Engineer: This site on the regulator of nucleoside diphosphate kinase from Draconibacterium orientale mixes nonpolar side chains with charged loops. How can a binder cover the greasy parts while accommodating the charges? We start from a 75-residue minibinder.

Target: MKGNIKITQLDYLRISKLIQAARNDKSIEVKNLTFLANELYRAEKVDSKSITPEFVTMNSVVQVINEETKSTMMVKIVYPHEADFKKKYVSVLSPLGSALLGYKVGDIVQFSAPKGEVDITIQRIEYQPEADGKYNV

Starting binder: MNPEKWSVEELIRELEKLYQEAKEGGPSVDWFKLHEEVTKLLDILKKKAKSEDEKKRAKKIERKLTKVMMKAYFQ

Here is the predicted structure of the unmutated complex.
Amino acid sequence: MKGNIKITQLDYLRISKLIQAARNDKSIEVKNLTFLANELYRAEKVDSKSITPEFVTMNSVVQVINEETKSTMMVKIVYPHEADFKKKYVSVLSPLGSALLGYKVGDIVQFSAPKGEVDITIQRIEYQPEADGKYNV
Amino acid sequence: MNPEKWSVEELIRELEKLYQEAKEGGPSVDWFKLHEEVTKLLDILKKKAKSEDEKKRAKKIERKLTKVMMKAYFQ
Repeated sequence: MKGNIKITQLDYLRISKLIQAARNDKSIEVKNLTFLANELYRAEKVDSKSITPEFVTMNSVVQVINEETKSTMMVKIVYPHEADFKKKYVSVLSPLGSALLGYKVGDIVQFSAPKGEVDITIQRIEYQPEADGKYNV
Repeated sequence: MNPEKWSVEELIRELEKLYQEAKEGGPSVDWFKLHEEVTKLLDILKKKAKSEDEKKRAKKIERKLTKVMMKAYFQ
């Protein structure tokens, strides 16, 4: 059974505003907004200086592994305007980005790909801004 | 196989196949591996496309793949 996610108070505030703005954007799937809003509601909110390095935060660079195939990908969790297929920058509002935020190394999470659910493991966090002392990125 | 030895036409044909795989989707599609293959072939294609026609075709397939992959993972 998964525990609650942890999110910095700053990320919570910024993403809550983003969700409210995004409800009028028809290019963004409502189910992703609903999922993320529910995760934020249940999240433990912590100060940016208190979050530990194993948790996925905004602008974290995270290596994930597909549990079925064992293929891996290194992704950065970003705001929607920064999303970029070639750079592997995934929007926090996307199925993959919303599934990762607030979870920790070793967690298995599930996201909705077209026509199916995918189980992935958070294998490691290559970079977390807070662990590098970057609290306002 | 070594895609660096493929012609521009062969690269575009294979990228069109990957586009159809991504567009149809499904639980058996390994999106991480598909991303790796698409990115690799697009990089090779960009380097090999010399004529303006080849460059236009390369940009077209790149835009198609970017759109479908963005919808699947990144939007």

Analyst: The structures are modelled and the binding effects are predicted from them, so neither is measured. Each variant is compared with the parent sequence, the best design so far.

Engineer: What do T39V and L41A in helix 2 do?

Analyst: They are predicted to improve binding, and both are kept. Binder Thr39 only grazes target Phe85, whereas the similarly sized but nonpolar valine rests against Phe85 and Lys86. Binder position 41 makes no lasting contact, so valine is the likelier cause, though it isn't isolated.

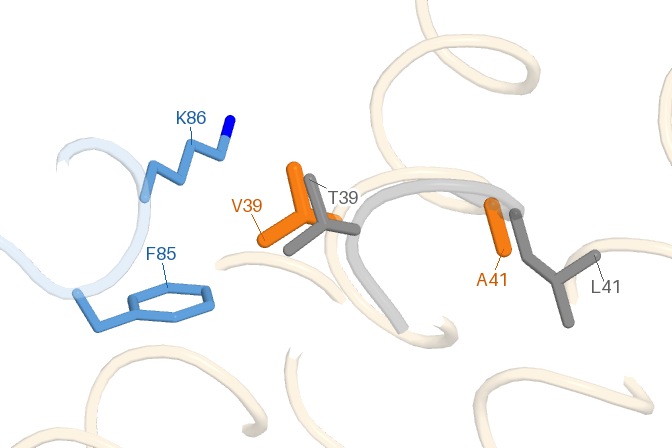
T39V and L41A with target Phe85 and Lys86, showing old side chains in gray, new ones in orange and target residues in blue. In every panel, a dashed line is a polar contact in that particular model; the text follows the consensus of the predictions, so the two can differ.

Engineer: And F32Q, F74I and Q75L?

Analyst: This variant is a poorer predicted binder and is dropped. In helix 2, binder Phe32 nestles among target residues including Val64, Ile65, Met73 and Ile120; glutamine retains only Met73 and hydrogen-bonds to target Lys88. In helix 3, Ile74 loses most of the phenylalanine's packing, although terminal Leu75 reaches target Phe85 and Val90. The binder also shifts, making blame hard to assign.

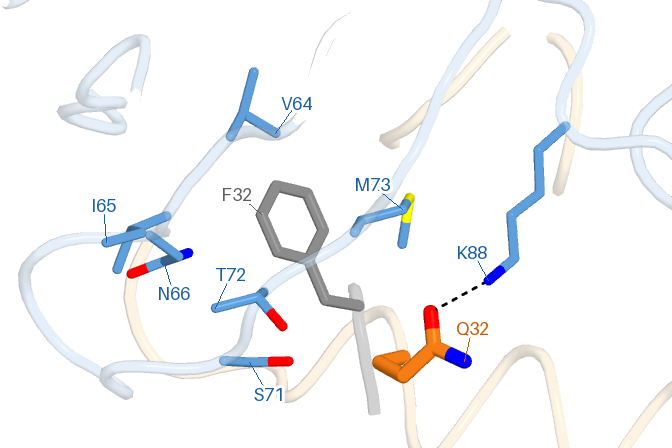
F32Q with target Val64, Ile65, Met73 and Lys88.

Engineer: What about H35L and V38L in helix 2?

Analyst: Predicted binding is about the same, so the parent sequence stays. Binder Leu35 still touches target Phe85 and Lys88, but loses Met73 and the hydrogen bond to Phe85's backbone. Binder Leu38 leaves Phe85. Those lost contacts seem dispensable here.

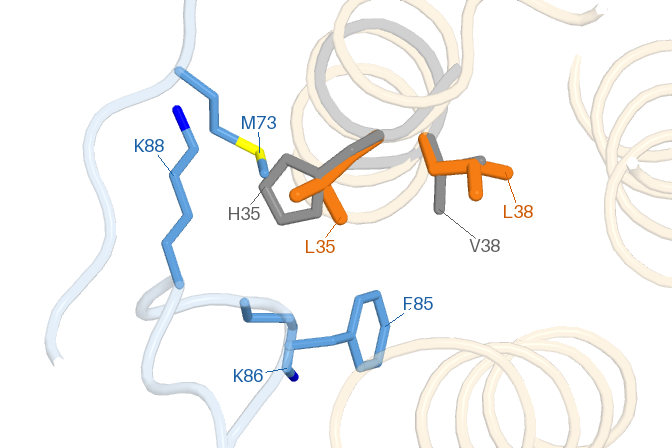
H35L and V38L with target Met73, Phe85, Lys86 and Lys88.

Engineer: How does F74H fare alone?

Analyst: It is predicted to weaken binding, so binder Phe74 stays. Histidine keeps target Phe85 and Val90 but loses Lys88, Tyr89 and a backbone hydrogen bond with Ser91. This patch probably prefers the larger, less polar ring.

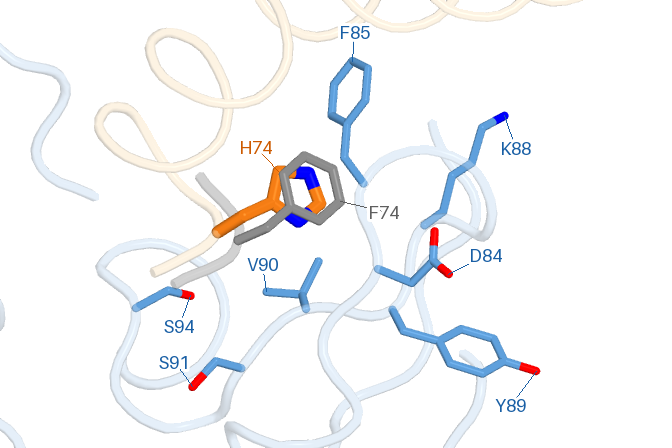
F74H with target Phe85, Lys88, Tyr89, Val90 and Ser91.

Engineer: And A72I in helix 3?

Analyst: That is predicted to stabilize the complex and joins the parent sequence. Both side chains meet target Pro114, with isoleucine offering more nonpolar surface. The benefit may be indirect, since binder Gly25 gains a backbone hydrogen bond with target Lys115 and binder Tyr73 reaches target Leu96, while some other contacts go.

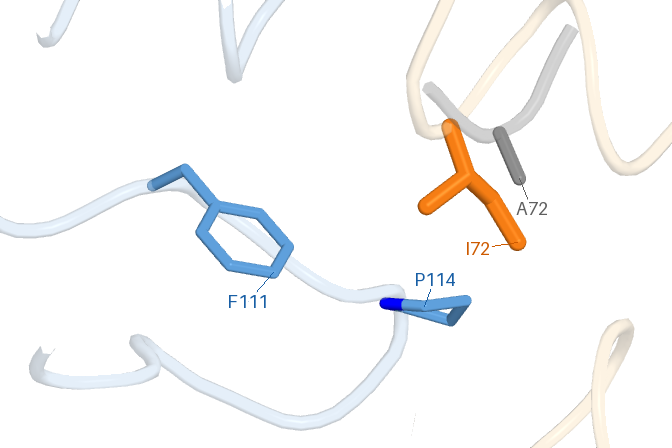
A72I with target Phe111 and Pro114.

Engineer: What comes of K33Q with M69L?

Analyst: The pair is predicted to impair binding and is discarded. Binder position 33 in helix 2 still skims target Ser71, and position 69 in helix 3 still lies against target Phe85. Binder Trp31 loses target Phe111, but the contacts at the mutated positions don't explain the result.

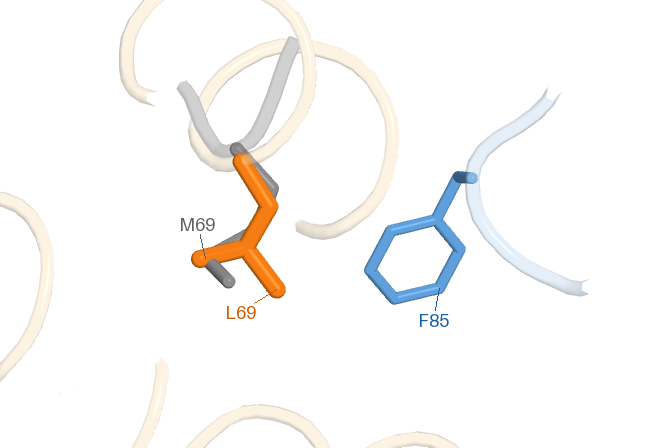
M69L with target Phe85.

Engineer: How about P27I and F74L?

Analyst: They are predicted to destabilize the complex, so neither is kept. Replacing the binder's loop residue Pro27 removes packing against target Gly116 and Val118. Binder Leu74 holds target Phe85 and Val90 and gains a backbone hydrogen bond with Ser91, but loses Asp84, Lys88 and Tyr89. Leucine may lack the ring's reach, though either mutation could be responsible.

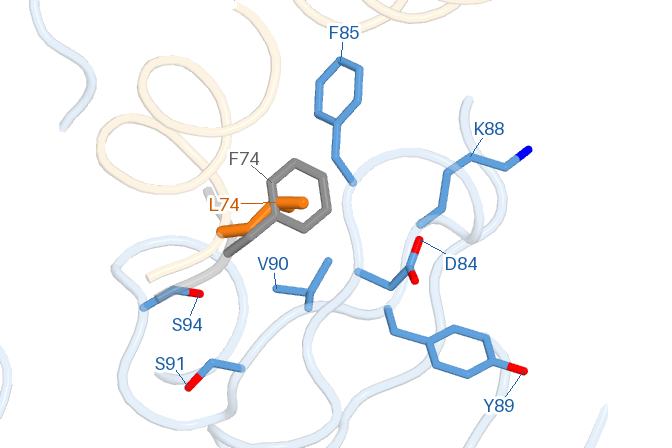
F74L with target Asp84, Phe85, Lys88, Tyr89 and Val90.

Engineer: What about T66K and Y73L in helix 3?

Analyst: This is a better predicted binder and becomes the parent sequence. Unlike threonine, binder Lys66 reaches target Phe85, plausibly using its long hydrocarbon stem. Binder Leu73 keeps target Phe111 and a backbone hydrogen bond to Ser94 but loses Leu96. Neither mutation can be credited alone.

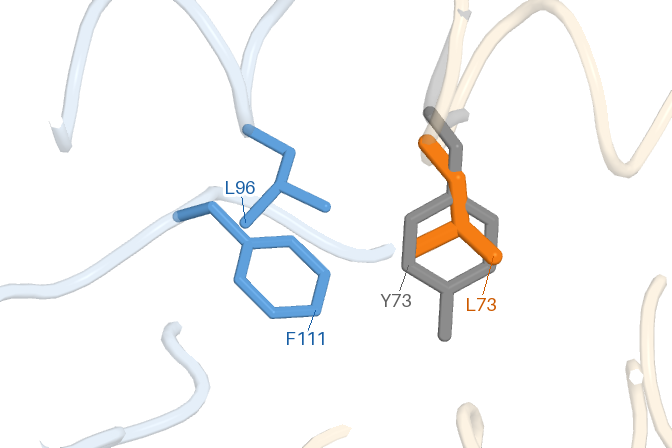
Y73L with target Leu96 and Phe111.

Engineer: And K23I in helix 1?

Analyst: Predicted binding hardly moves, and the mutation is left out. Binder Lys23 only brushes target Pro114, and isoleucine finds no stable contact.

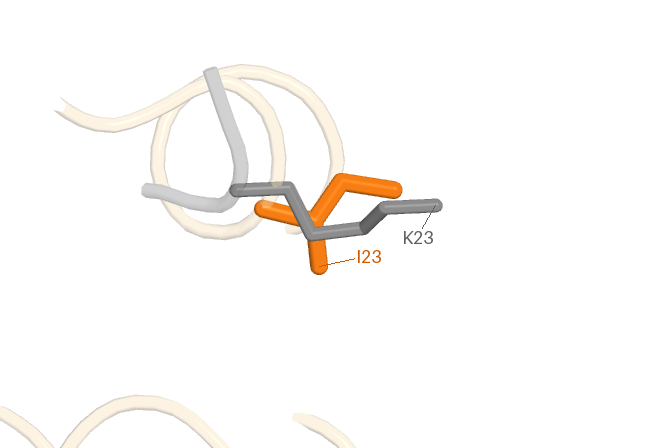
K23I, with no target residue close enough to draw.

Engineer: What happens with E24A, H35T and I72A?

Analyst: Together they are predicted to strengthen binding, and all carry forward. Each loses something: binder Ala24 in helix 1 gives up a salt bridge with target Lys115, Thr35 keeps only target Met73, and Ala72 keeps target Pro114 but not Phe111. Meanwhile, binder Glu36 pairs with target Lys88, binder Leu42 meets target Phe85, and binder Phe32 reaches target Phe111. Smaller side chains may let helix 2 settle better, but undoing A72I isn't shown to help by itself.

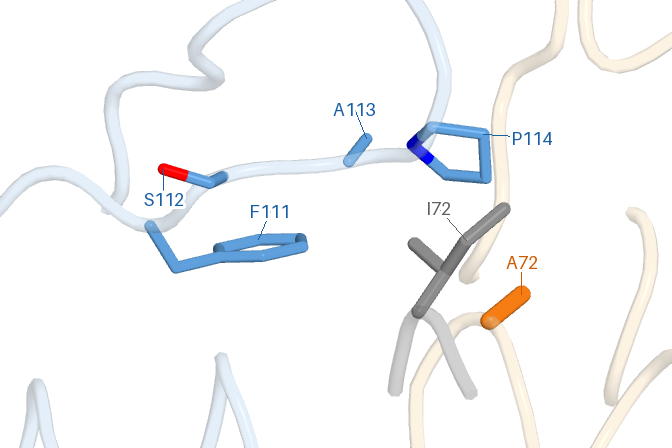
I72A with target Phe111, Ser112, Ala113 and Pro114.

Engineer: What does K56R do?

Analyst: It leaves predicted binding essentially unchanged and isn't adopted. This helix 3 position keeps its positive charge and stays off the interface.

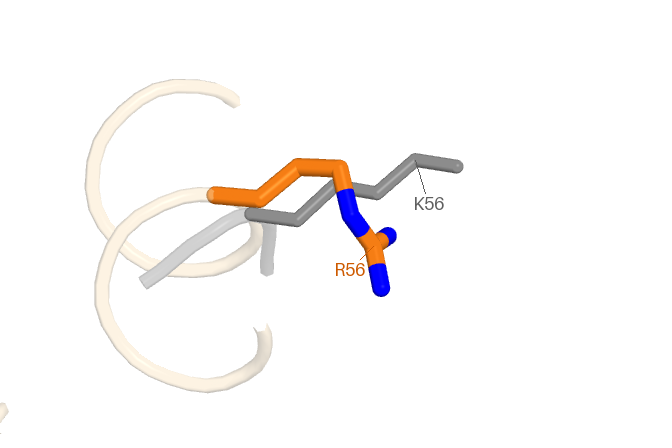
K56R, with no target residue near enough to show.

Engineer: And E37Q with K47R?

Analyst: The variant is a comparable predicted binder, so the parent sequence stands. Neither helix 2 position engages the target consistently, before or after.

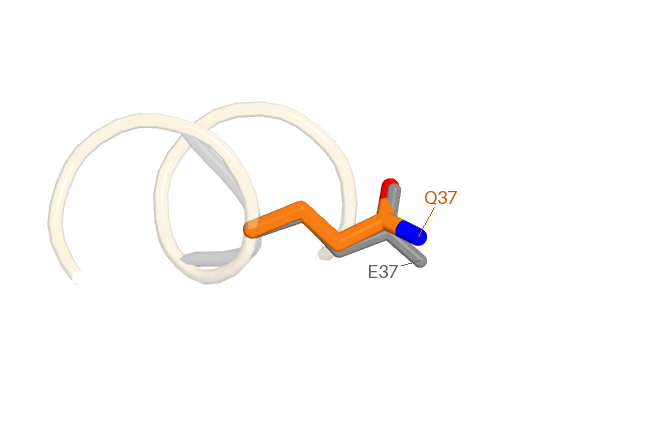
E37Q, with no target residue within drawing range.

Engineer: How do M1P, S7T and L34V fare?

Analyst: They make little difference to predicted binding and are set aside. Binder loop positions 1 and 7 and helix 2 position 34 have no persistent target contact in either form.

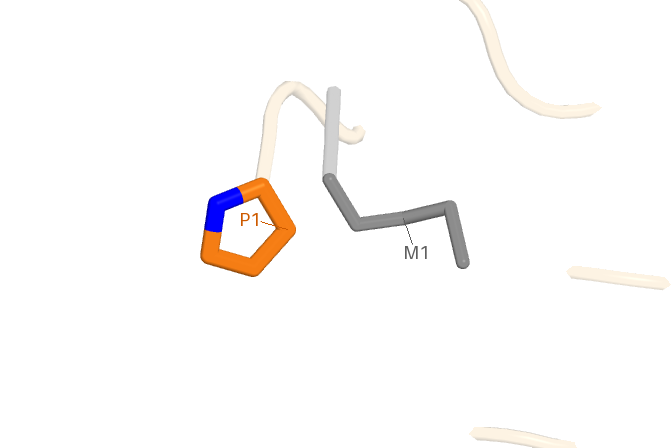
M1P, with no target residue close by.

Engineer: What about pairing L34V with K47R?

Analyst: The complex is predicted to be about as stable, and neither is retained. Both binder positions again remain clear of the interface.

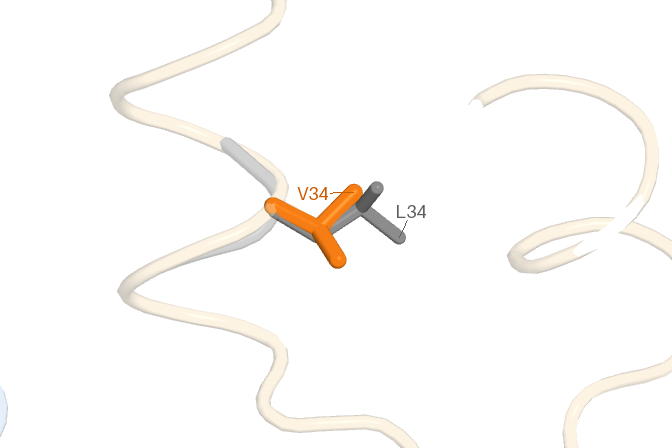
L34V, with no target residue in view.

Engineer: And P27A with M69L?

Analyst: Predicted binding stays level, leaving the parent sequence in place. Binder position 27 now only grazes target Lys115 with either residue, and binder Leu69 preserves the contact with target Phe85. Leucine seems tolerable in this setting.

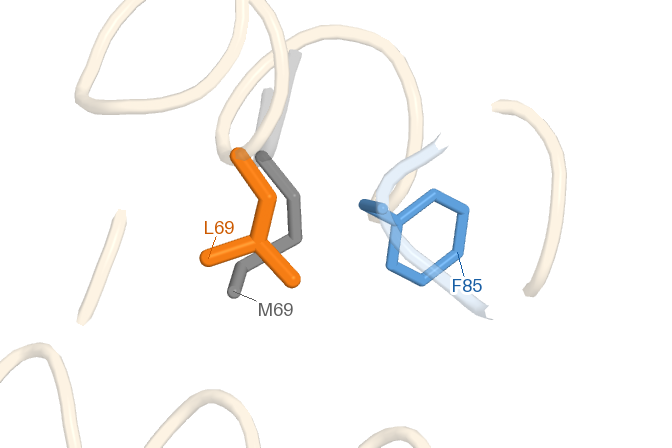
M69L beside target Phe85.

Engineer: What if M69L comes with E36D?

Analyst: No real change in binding is predicted, so neither is taken up. Binder Asp36, though shorter than glutamate, maintains the salt bridge with target Lys88, and binder Leu69 still covers target Phe85.

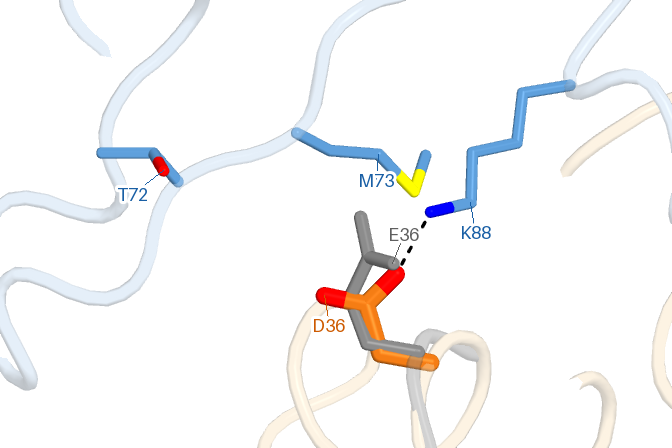
E36D with target Thr72, Met73 and Lys88.

Engineer: How about W31M and M69V?

Analyst: These are predicted to weaken binding and are rejected. In helix 2, binder Trp31 leans on target Pro114, a contact methionine fails to hold. Binder Val69 still meets target Phe85, but binder Phe32 and Val38 lose packing. Aromatic rings often sit well against proline, so losing tryptophan may be the cost, though valine could contribute.

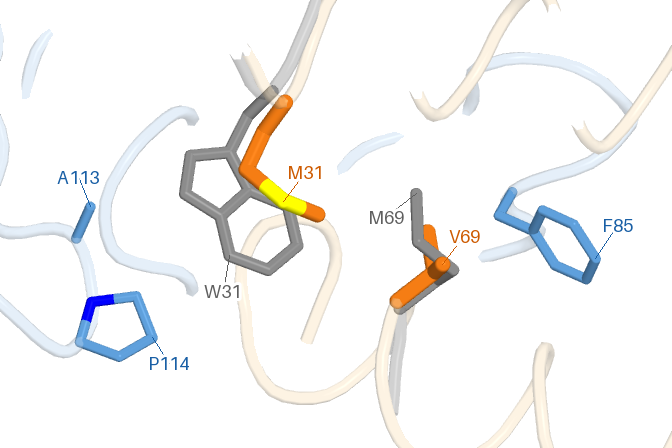
M69V and W31M with target Phe85, Ala113 and Pro114.

Engineer: Which design comes out best?

Analyst: The one carrying E24A, H35T, T39V, L41A, T66K and Y73L, with position 72 back to alanine. It is a far better predicted binder than the start.

Its sequence is: MNPEKWSVEELIRELEKLYQEAKAGGPSVDWFKLTEEVVKALDILKKKAKSEDEKKRAKKIERKLKKVMMKALFQ

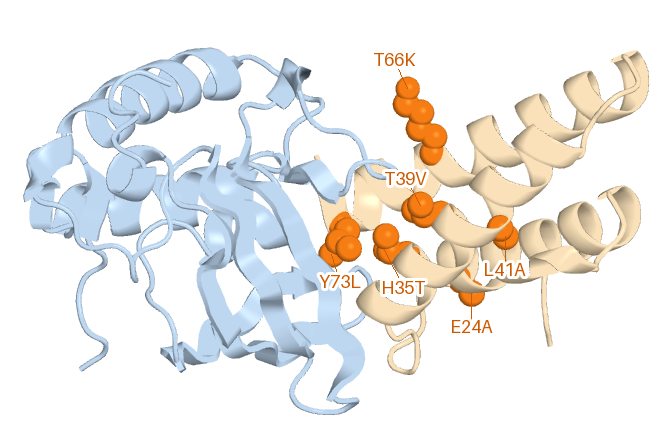
The final complex, with the target in pale blue, the binder in pale orange and side chains that differ from the start as orange spheres.

Engineer: So what does this target want from a binder?

Analyst: The predictions favor aromatic anchors: binder Phe32 against the target strands around Val64 and Met73, binder Phe74 against target Phe85, Lys88 and Val90, and binder Trp31 on target Pro114. They also favor surrounding target Phe85 with hydrocarbon, supplied by binder Val38, Val39, Leu42, Met69, Met70 and probably the stem of Lys66. Binder Leu73 ends up covering target Leu96 and Phe111.

Acidic side chains at binder positions 36 and 62 complement target Lys88 and Lys86, binder Asp30 hydrogen-bonds to target Thr69 and Ser71, and small residues suffice at binder positions 35 and 72.

Avoid replacing the aromatic anchors. Every variant that does so is a poorer predicted binder, although only Phe74 is changed in isolation. Mutations confined to positions away from the interface offer little predicted gain.